# Tuning an antibody interface against a DUF4242 protein

The target is a DUF4242 domain-containing protein from Pseudoxanthomonas winnipegensis.

Target sequence: MLLRRVTPCKTVRATIRLPRVHATSFEEAIVPKYVIERDIPGAGKLTPAELNGISQQSCSVLHGMGPQIQWLHSYVTDDKIYCVYIAPDEASVREHAAKGGFPANSVAQVRTVIDPTTAEA

Starting antibody Fv, with each chain numbered sequentially: VH: QVQLQQSGGGLVQPGGSMKIFCAASGFEFKYLLMDWVRQSPEKGLEWVAEIGIGSRSDETYYAESVKGRFTITRDDSKSRMSLQMNSLRAEDTGIYYCSGQDNGLPYWGQGTTVTVSS VL: DIQLTQTPLSLPVSLGDQASISCRSSQSLDNGGLSFFLHWYLQKPGQSPKLLIYKASNRFSGVPDRFSGSGSGTDFTLKISSVEAEDLGVYFCSQNKDRLTFGGGTKLEIK

A model of the two together, with the target as the first chain:
Amino acid sequence: MLLRRVTPCKTVRATIRLPRVHATSFEEAIVPKYVIERDIPGAGKLTPAELNGISQQSCSVLHGMGPQIQWLHSYVTDDKIYCVYIAPDEASVREHAAKGGFPANSVAQVRTVIDPTTAEA
Amino acid sequence: QVQLQQSGGGLVQPGGSMKIFCAASGFEFKYLLMDWVRQSPEKGLEWVAEIGIGSRSDETYYAESVKGRFTITRDDSKSRMSLQMNSLRAEDTGIYYCSGQDNGLPYWGQGTTVTVSS
Amino acid sequence: DIQLTQTPLSLPVSLGDQASISCRSSQSLDNGGLSFFLHWYLQKPGQSPKLLIYKASNRFSGVPDRFSGSGSGTDFTLKISSVEAEDLGVYFCSQNKDRLTFGGGTKLEIK
């Protein structure tokens, strides 16, 4: 039995440190987060093999674009896929979509995340 | 409607330099993945260069035949892409097209003729 | 680089004939199961290439129903069900899975 080799995306969460050579402090940059809406009719019926192929294509493009853009996860619904990315700007997200042949019907920068603990102030 | 309008071009001697331009209208240029493609009778359609978008607009890629001689740049504030061509050779003669992708749909300029001849 | 091989190089036809043009890729052009990285263009004399079919089988806006694309993996076909005079010119396939490359072209001309 021949095992097929896959090139998985490695999730790289990098804190980018920009040291000031003339000061004793370091400034950290936080890379923005984006939610991308993709119209993919029949997305909810994609098989595990098809999802694997889509994921490999996305990872291949991300590998070529470098570590500043990262795919966190995606939510597959009946006719849409909602993707969550870390990227330096919306243009990077759209370049990934163009190179990967994926729709990017909406790209929204995450300003904040809330959950039930937000009610606790 | 997306439109790509090209300018520049013409006759230049071997070893000379030339700059050609591509201006965009009808969409947000800053999100457009841009390429240069050239066409000659001998080689047909041949990819020349590509430039990244936004924070990646200093990421440039070149065909081996032009690497080190050609420089692709973009100016998003003017909705314009440029190709600086140095050390031109006879084999660089052709029609140069700019190409942009918007949501996976390619768009092409009208073409600019570059002739490298003594 | 991904090489695209078109056949035939020249396709003489009479108006009303069916025409078929083949494009073969050195590598699979599948988009992970969603679609394909293969596109078809028509170039008329003195004009830039114009998109006809994108992602192997989708007609671009304004392209007549007589144009259809098919295929998968490494083998793709453009068909014209009934050739009209406005269809004459050079047809190219292209791929954008990797560095942009083009087929050598197929000249559709009157016999």

All structures and binding effects described here are computed predictions, not laboratory measurements.

## The heavy and light chain loops

The first variant combines heavy K30E with light F37L. Heavy Lys30 only grazes target Ala91, while light Phe37 rests against target Gln57 and Gly100. The pair is predicted to weaken binding, so the starting design remains the template. No reliable pose emerges, which leaves it unclear whether the charge reversal or the loss of the aromatic ring matters more.

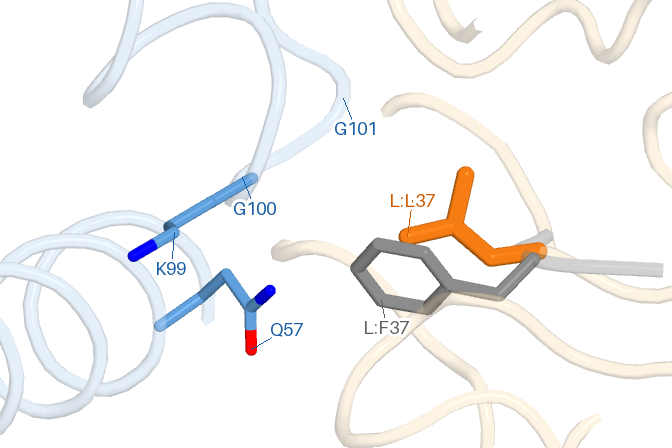
Light F37L is shown near target Gln57, Lys99, Gly100 and Gly101, with the old side chain gray, the new one orange and the target's residues blue. Throughout, dashed lines are the polar contacts of just the one model drawn; some don't hold up in repeat predictions, and the text doesn't count them.

Next comes heavy G54Y/R56F, in CDR-H2. Heavy Gly54 lies at the edge of target Asp89 and Ala91. Heavy Arg56 forms a salt bridge with target Glu95, hydrogen-bonds to the backbone of Met65 and packs against both, although it also sits near the like charge of target Lys99. Computed binding goes down sharply, and the model cannot place the variant with confidence. Phenylalanine can make neither of arginine's polar interactions, and tyrosine may not fit where glycine did.

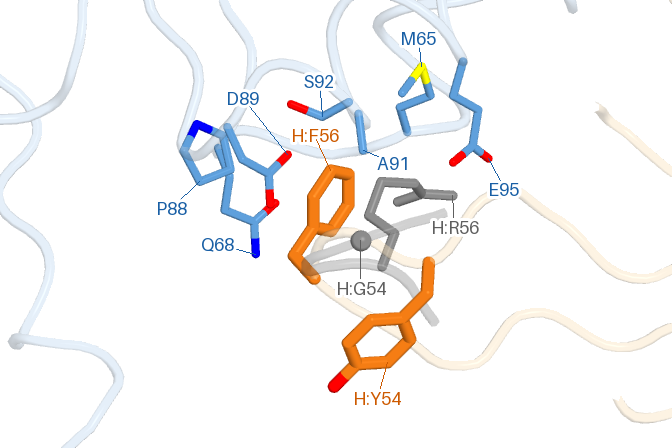
Heavy G54Y/R56F is shown with target residues including Met65, Asp89, Ala91 and Glu95.

Heavy D58S and light L100I alter two residues that have no lasting contact with the target. Predicted binding is essentially unchanged, and the template is kept. Neither new side chain engages the target either, which probably explains the indifference, though light Asn31 picks up a contact with target Gln57.

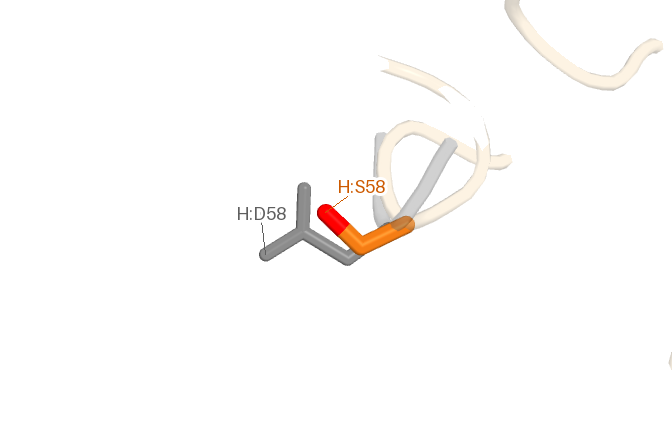
Heavy D58S is shown, with no target residue near enough to be drawn.

## CDR-H1, CDR-L1 and the target helices

Heavy Y31F is paired with light G32F. Heavy Tyr31 hydrogen-bonds to target Glu90 and packs against Glu90, Ala91 and Arg94. Light Gly32 just brushes target Glu50, Gly53 and Ile54. This variant is expected to enhance affinity and becomes the template.

Heavy Phe31 gives up the hydrogen bond but keeps the packing, suggesting that the ring matters more than the hydroxyl. Light Phe32 now lies on target Gly53, where the absence of a side chain leaves room for a ring to approach the helix. Either mutation could account for the gain.

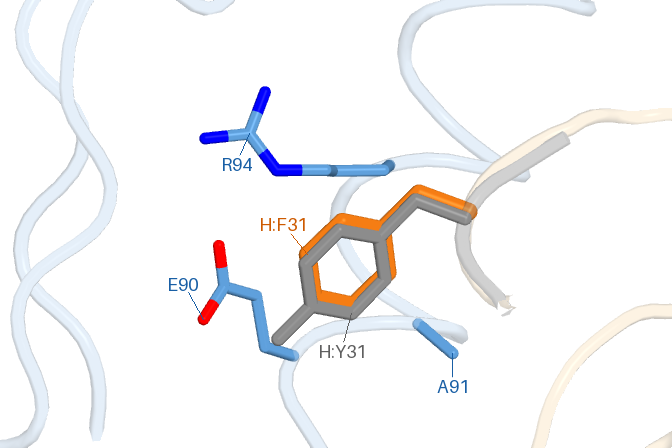
Heavy Y31F is shown beside target Glu90, Ala91 and Arg94.

The following variant carries heavy L33F/I53L and light G33I. Heavy Leu33 lies against target Glu95, Ala98 and Lys99. Heavy Ile53 packs on target Ala91 and Glu95, with a hydrogen bond from its backbone to Glu95. Light Gly33 makes only glancing contact with target Leu46 and Glu50. The combination is superior by the score, and all three mutations are carried forward.

Both heavy chain replacements keep their predecessors' partners. Light Ile33 reaches target Ile40 and Ile54, taking them over from light Leu34, while light Asn31 loses its hydrogen bond to the backbone of target Gly100. Better coverage of this hydrophobic patch is a plausible benefit, but a closer fit by the heavy chain could also contribute.

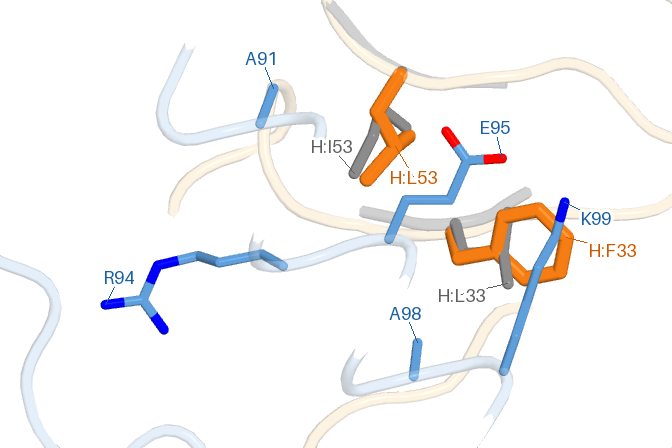
Heavy L33F/I53L is shown with target Ala91, Arg94, Glu95, Ala98 and Lys99.

Heavy F31I/L53G/R56K changes three residues along one target helix. Heavy Phe31 covers target Glu90, Ala91 and Arg94, heavy Leu53 contacts Ala91 and Glu95, and heavy Arg56 links Glu95 with Met65. The variant is predicted to weaken binding greatly and is dropped.

Heavy Ile31 misses target Arg94, and heavy Gly53 scarcely reaches Ala91. Heavy Lys56 keeps the salt bridge to target Glu95 but loses Met65, so charge alone does not reproduce arginine's contacts. The salt bridge from heavy Glu50 to target Lys99 also disappears. The penalty probably reflects these losses together.

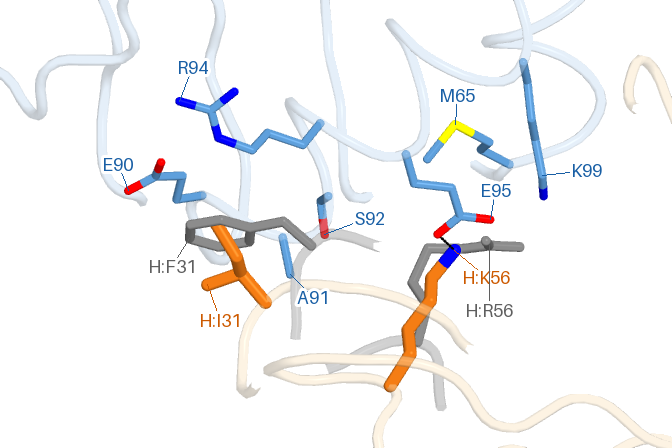
Heavy F31I/R56K is shown with target residues including Met65, Glu90, Arg94 and Glu95.

Heavy F31I appears again, now with light F32L/F37N. In the template, heavy Phe31 sits on target Glu90, Ala91 and Arg94, light Phe32 on Gly53 and Ile54, and light Phe37 on Gln57 and Gly100. Replacing these rings is expected to hurt, and the template stands.

This time heavy Ile31 retains the ring's partners, as does light Leu32. Light Asn37, however, lets go of target Gln57 and Gly100 and only skims Gly101. That makes light position 37 the likeliest cause, consistent with the earlier variant containing leucine there, though neither tests it alone.

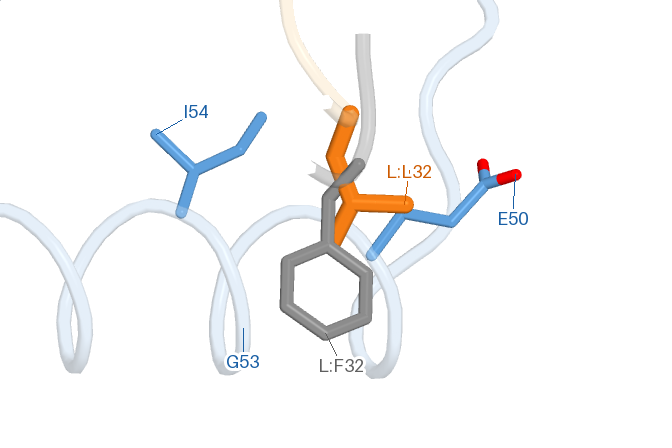
Light F32L is shown next to target Glu50, Gly53 and Ile54.

## Around target Arg94, Glu95 and Lys99

Heavy F31R/G52H replaces the ring lying on target Glu90, Ala91 and Arg94, along with a glycine that hardly meets target Glu95. The variant is far inferior by the score and is not adopted.

Heavy Arg31 brings a positive charge up to target Arg94. Heavy His52 packs against and hydrogen-bonds to target Glu95, but the pose shifts. Heavy Leu53 loses its backbone bond to that glutamate, and heavy Phe33 and Glu50 part from target Lys99. Repulsion, crowding or both may outweigh the new hydrogen bond.

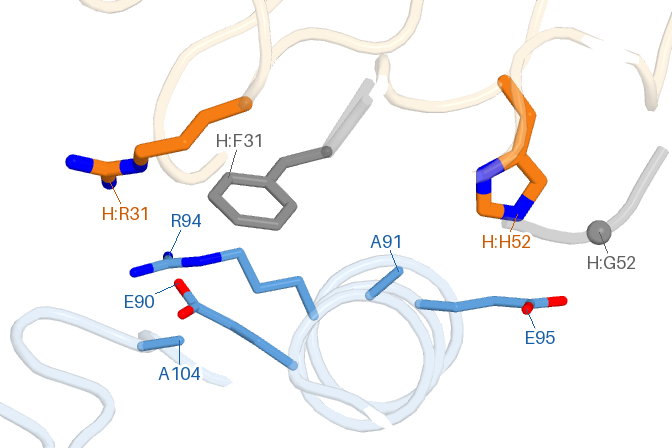
Heavy F31R/G52H is shown with target residues including Glu90, Arg94 and Glu95.

In heavy E50R/L53I, the glutamate being replaced forms a salt bridge with target Lys99. The leucine packs against target Ala91 and Glu95 and bonds to Glu95 through its backbone. A large drop in computed binding follows, leaving the template as it was.

Heavy Arg50 finds no stable partner, and heavy Ile53 keeps the packing without the hydrogen bond. Light chain contacts also rearrange, with Ile33 leaving target Ile40 and Ile54. Since earlier templates accommodated isoleucine at heavy position 53, the positive charge introduced near target Lys99 is the stronger suspect.

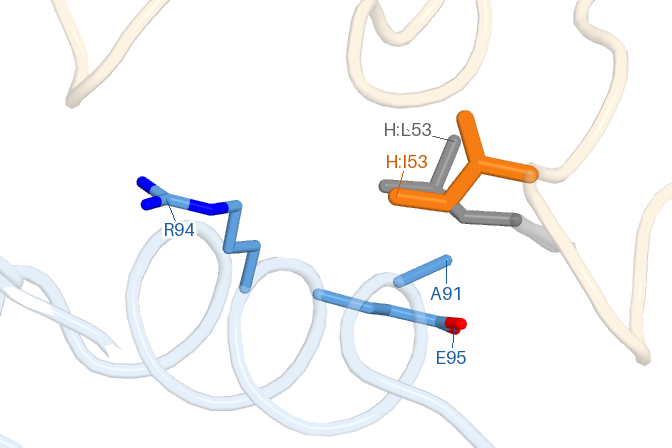
Heavy L53I is shown beside target Ala91, Arg94 and Glu95.

## CDR-L1 and target Ile54

Light F32P/I33M changes the ring on target Gly53 and Ile54 and its neighbor on Ile40 and Ile54. Expected affinity stays about level, so the template is retained. Light Pro32 touches only target Ile54, whereas the longer, flexible Met33 keeps isoleucine's partners and adds target Phe102 and Pro103. A loss at one position may offset a gain at the other, or the patch may simply accept varied nonpolar shapes.

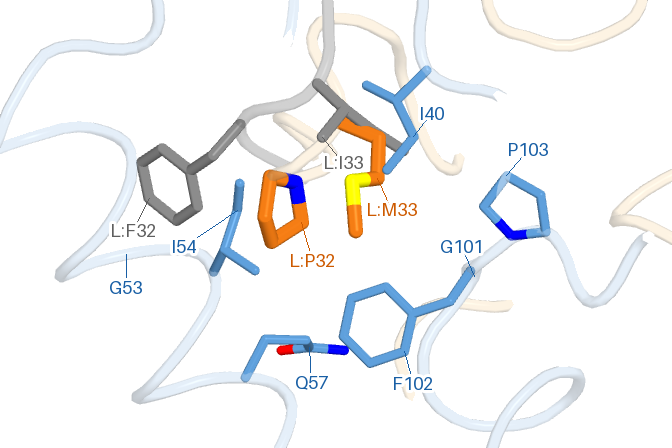
Light F32P/I33M is shown with target residues including Ile40, Ile54, Phe102 and Pro103.

## CDR-H2 and neighboring loops

Heavy G54E/R56I returns to the glycine bordering target Asp89 and Ala91 and the arginine that engages target Met65 and Glu95. The pair is expected to reduce affinity severely and is set aside. With no dependable pose, the explanation is tentative: isoleucine cannot form the salt bridge, and glutamate may be both cramped and repelled beside target Asp89.

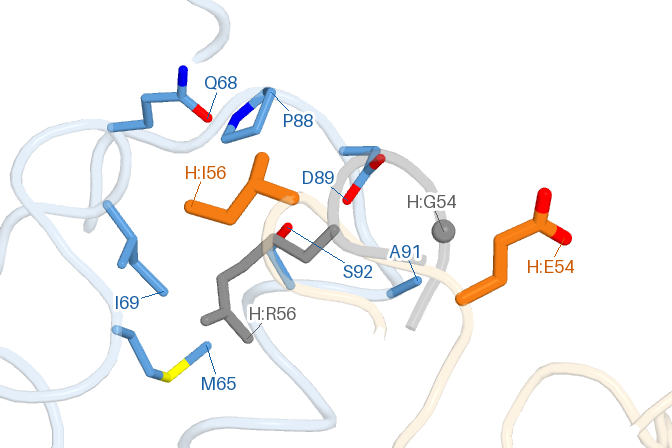
Heavy G54E/R56I is shown with target residues including Met65, Asp89, Ala91 and Ser92.

Heavy F31L/L53F/R56S alters the ring on target Glu90, Ala91 and Arg94, the leucine on Ala91 and Glu95, and the arginine spanning Met65 and Glu95. It is expected to hurt considerably, and the template does not change.

In a shifted pose, heavy Phe53 spreads onto target Arg94 and Ala98, and heavy Ser56 hydrogen-bonds to target Glu95 and Lys99. Yet heavy Leu31 loses target Glu90, position 56 loses Met65, and the salt bridges to Glu95 and Lys99 are gone. The new contacts apparently cannot compensate for the displaced ones.

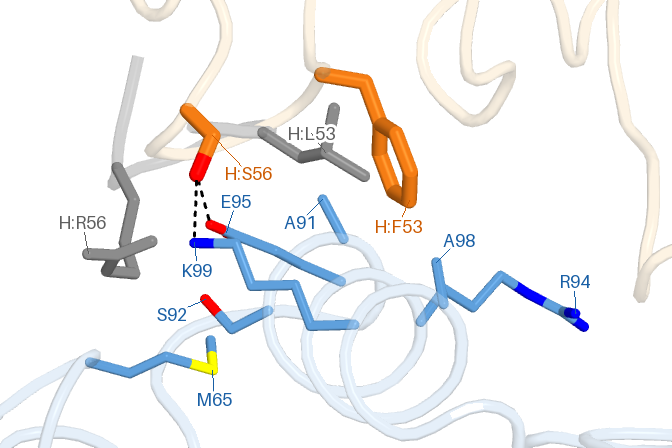
Heavy L53F/R56S is shown with target residues including Met65, Arg94, Glu95 and Lys99.

Another variant joins heavy E50D with light N96D. Heavy Glu50 makes the salt bridge to target Lys99, which light Asn96 only approaches. Computed binding goes up, making this the new template.

The shorter heavy Asp50 has no persistent target contact, and light Asp96 still only grazes target Lys99. Elsewhere, light Lys97 gains packing against target Gln57. These contacts do not clearly explain the result. Extra negative charge near target Lys99 might help at a distance, but the direct salt bridge appears dispensable.

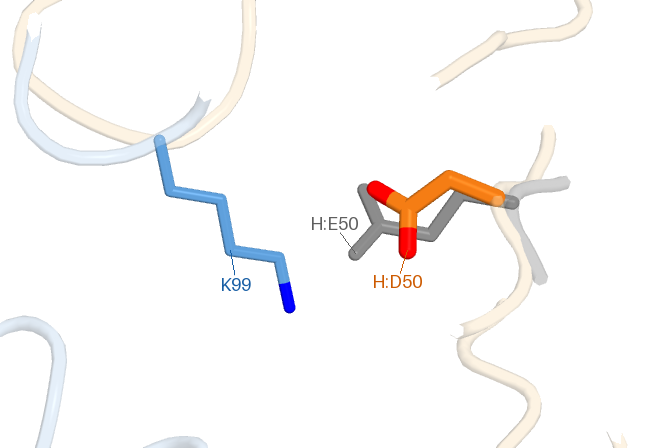
Heavy E50D is shown near target Lys99.

Heavy F31N/F33Y makes two CDR-H1 residues more polar. Heavy Phe31 rests on target Glu90, Ala91 and Arg94, and heavy Phe33 on Glu95, Ala98 and Lys99. The variant is inferior by the score and is not kept.

Heavy Tyr33 preserves its packing, but heavy Asn31 holds only target Arg94. Heavy Gln101 also loses a hydrogen bond to the backbone of target Ala98, and light Lys97 leaves target Gln57. Reduced coverage at heavy position 31 is a likely cause, although the added hydroxyl cannot be excluded.

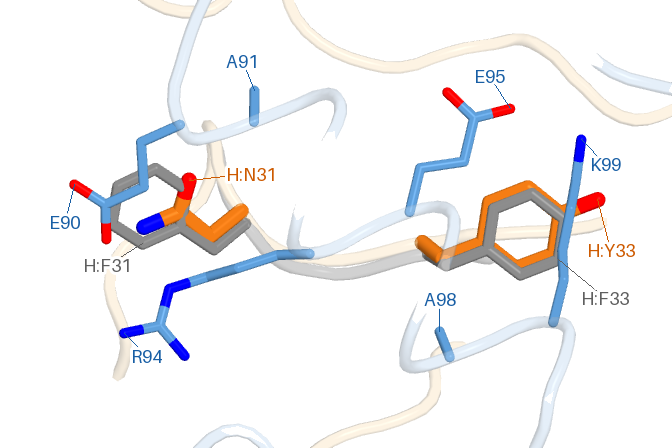
Heavy F31N/F33Y is shown with target Glu90, Ala91, Arg94, Glu95, Ala98 and Lys99.

## What the target wants

The best design carries heavy Y31F/L33F/E50D/I53L and light G32F/G33I/N96D. It has a confidently modelled interface and is predicted to bind far more strongly than the starting antibody.

Its sequence is: VH: QVQLQQSGGGLVQPGGSMKIFCAASGFEFKFLFMDWVRQSPEKGLEWVADIGLGSRSDETYYAESVKGRFTITRDDSKSRMSLQMNSLRAEDTGIYYCSGQDNGLPYWGQGTTVTVSS VL: DIQLTQTPLSLPVSLGDQASISCRSSQSLDNFILSFFLHWYLQKPGQSPKLLIYKASNRFSGVPDRFSGSGSGTDFTLKISSVEAEDLGVYFCSQDKDRLTFGGGTKLEIK

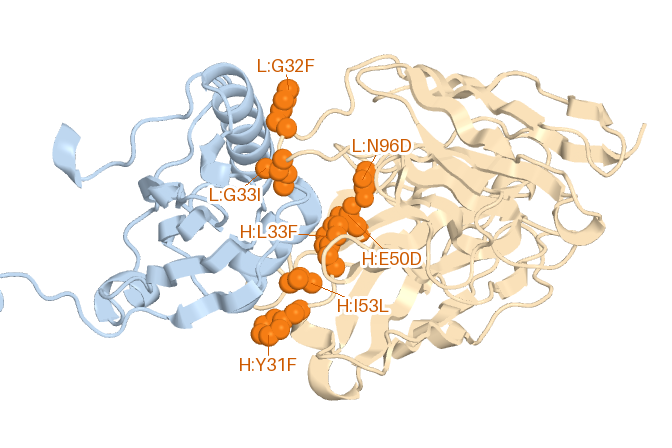
The whole final complex is shown with the target pale blue, the antibody pale orange and the side chains that differ from the start as orange spheres.

Along the target helix from Glu90 to Lys99, the predictions favor aromatic rings at heavy 31 and 33, leucine at heavy 53, and arginine at heavy 56 to reach both Glu95 and Met65. Heavy Ser55 and Gln101 add hydrogen bonds to target Asp89 and the Ala98 backbone. On the light chain, they favor nonpolar side chains at 32 and 33 over target Gly53, Ile54 and Ile40, and phenylalanine at 37 against Gln57 and Gly100. Acidic residues at heavy 50 and light 96 suit the surroundings of target Lys99, even without a salt bridge.

The predictions disfavor positive charge at heavy 31 or 50, larger residues in place of heavy Gly52 or Gly54, and replacement of heavy Arg56, the heavy 31 ring or light Phe37. Because every variant combines mutations, these preferences are inferences, best supported where different combinations point the same way.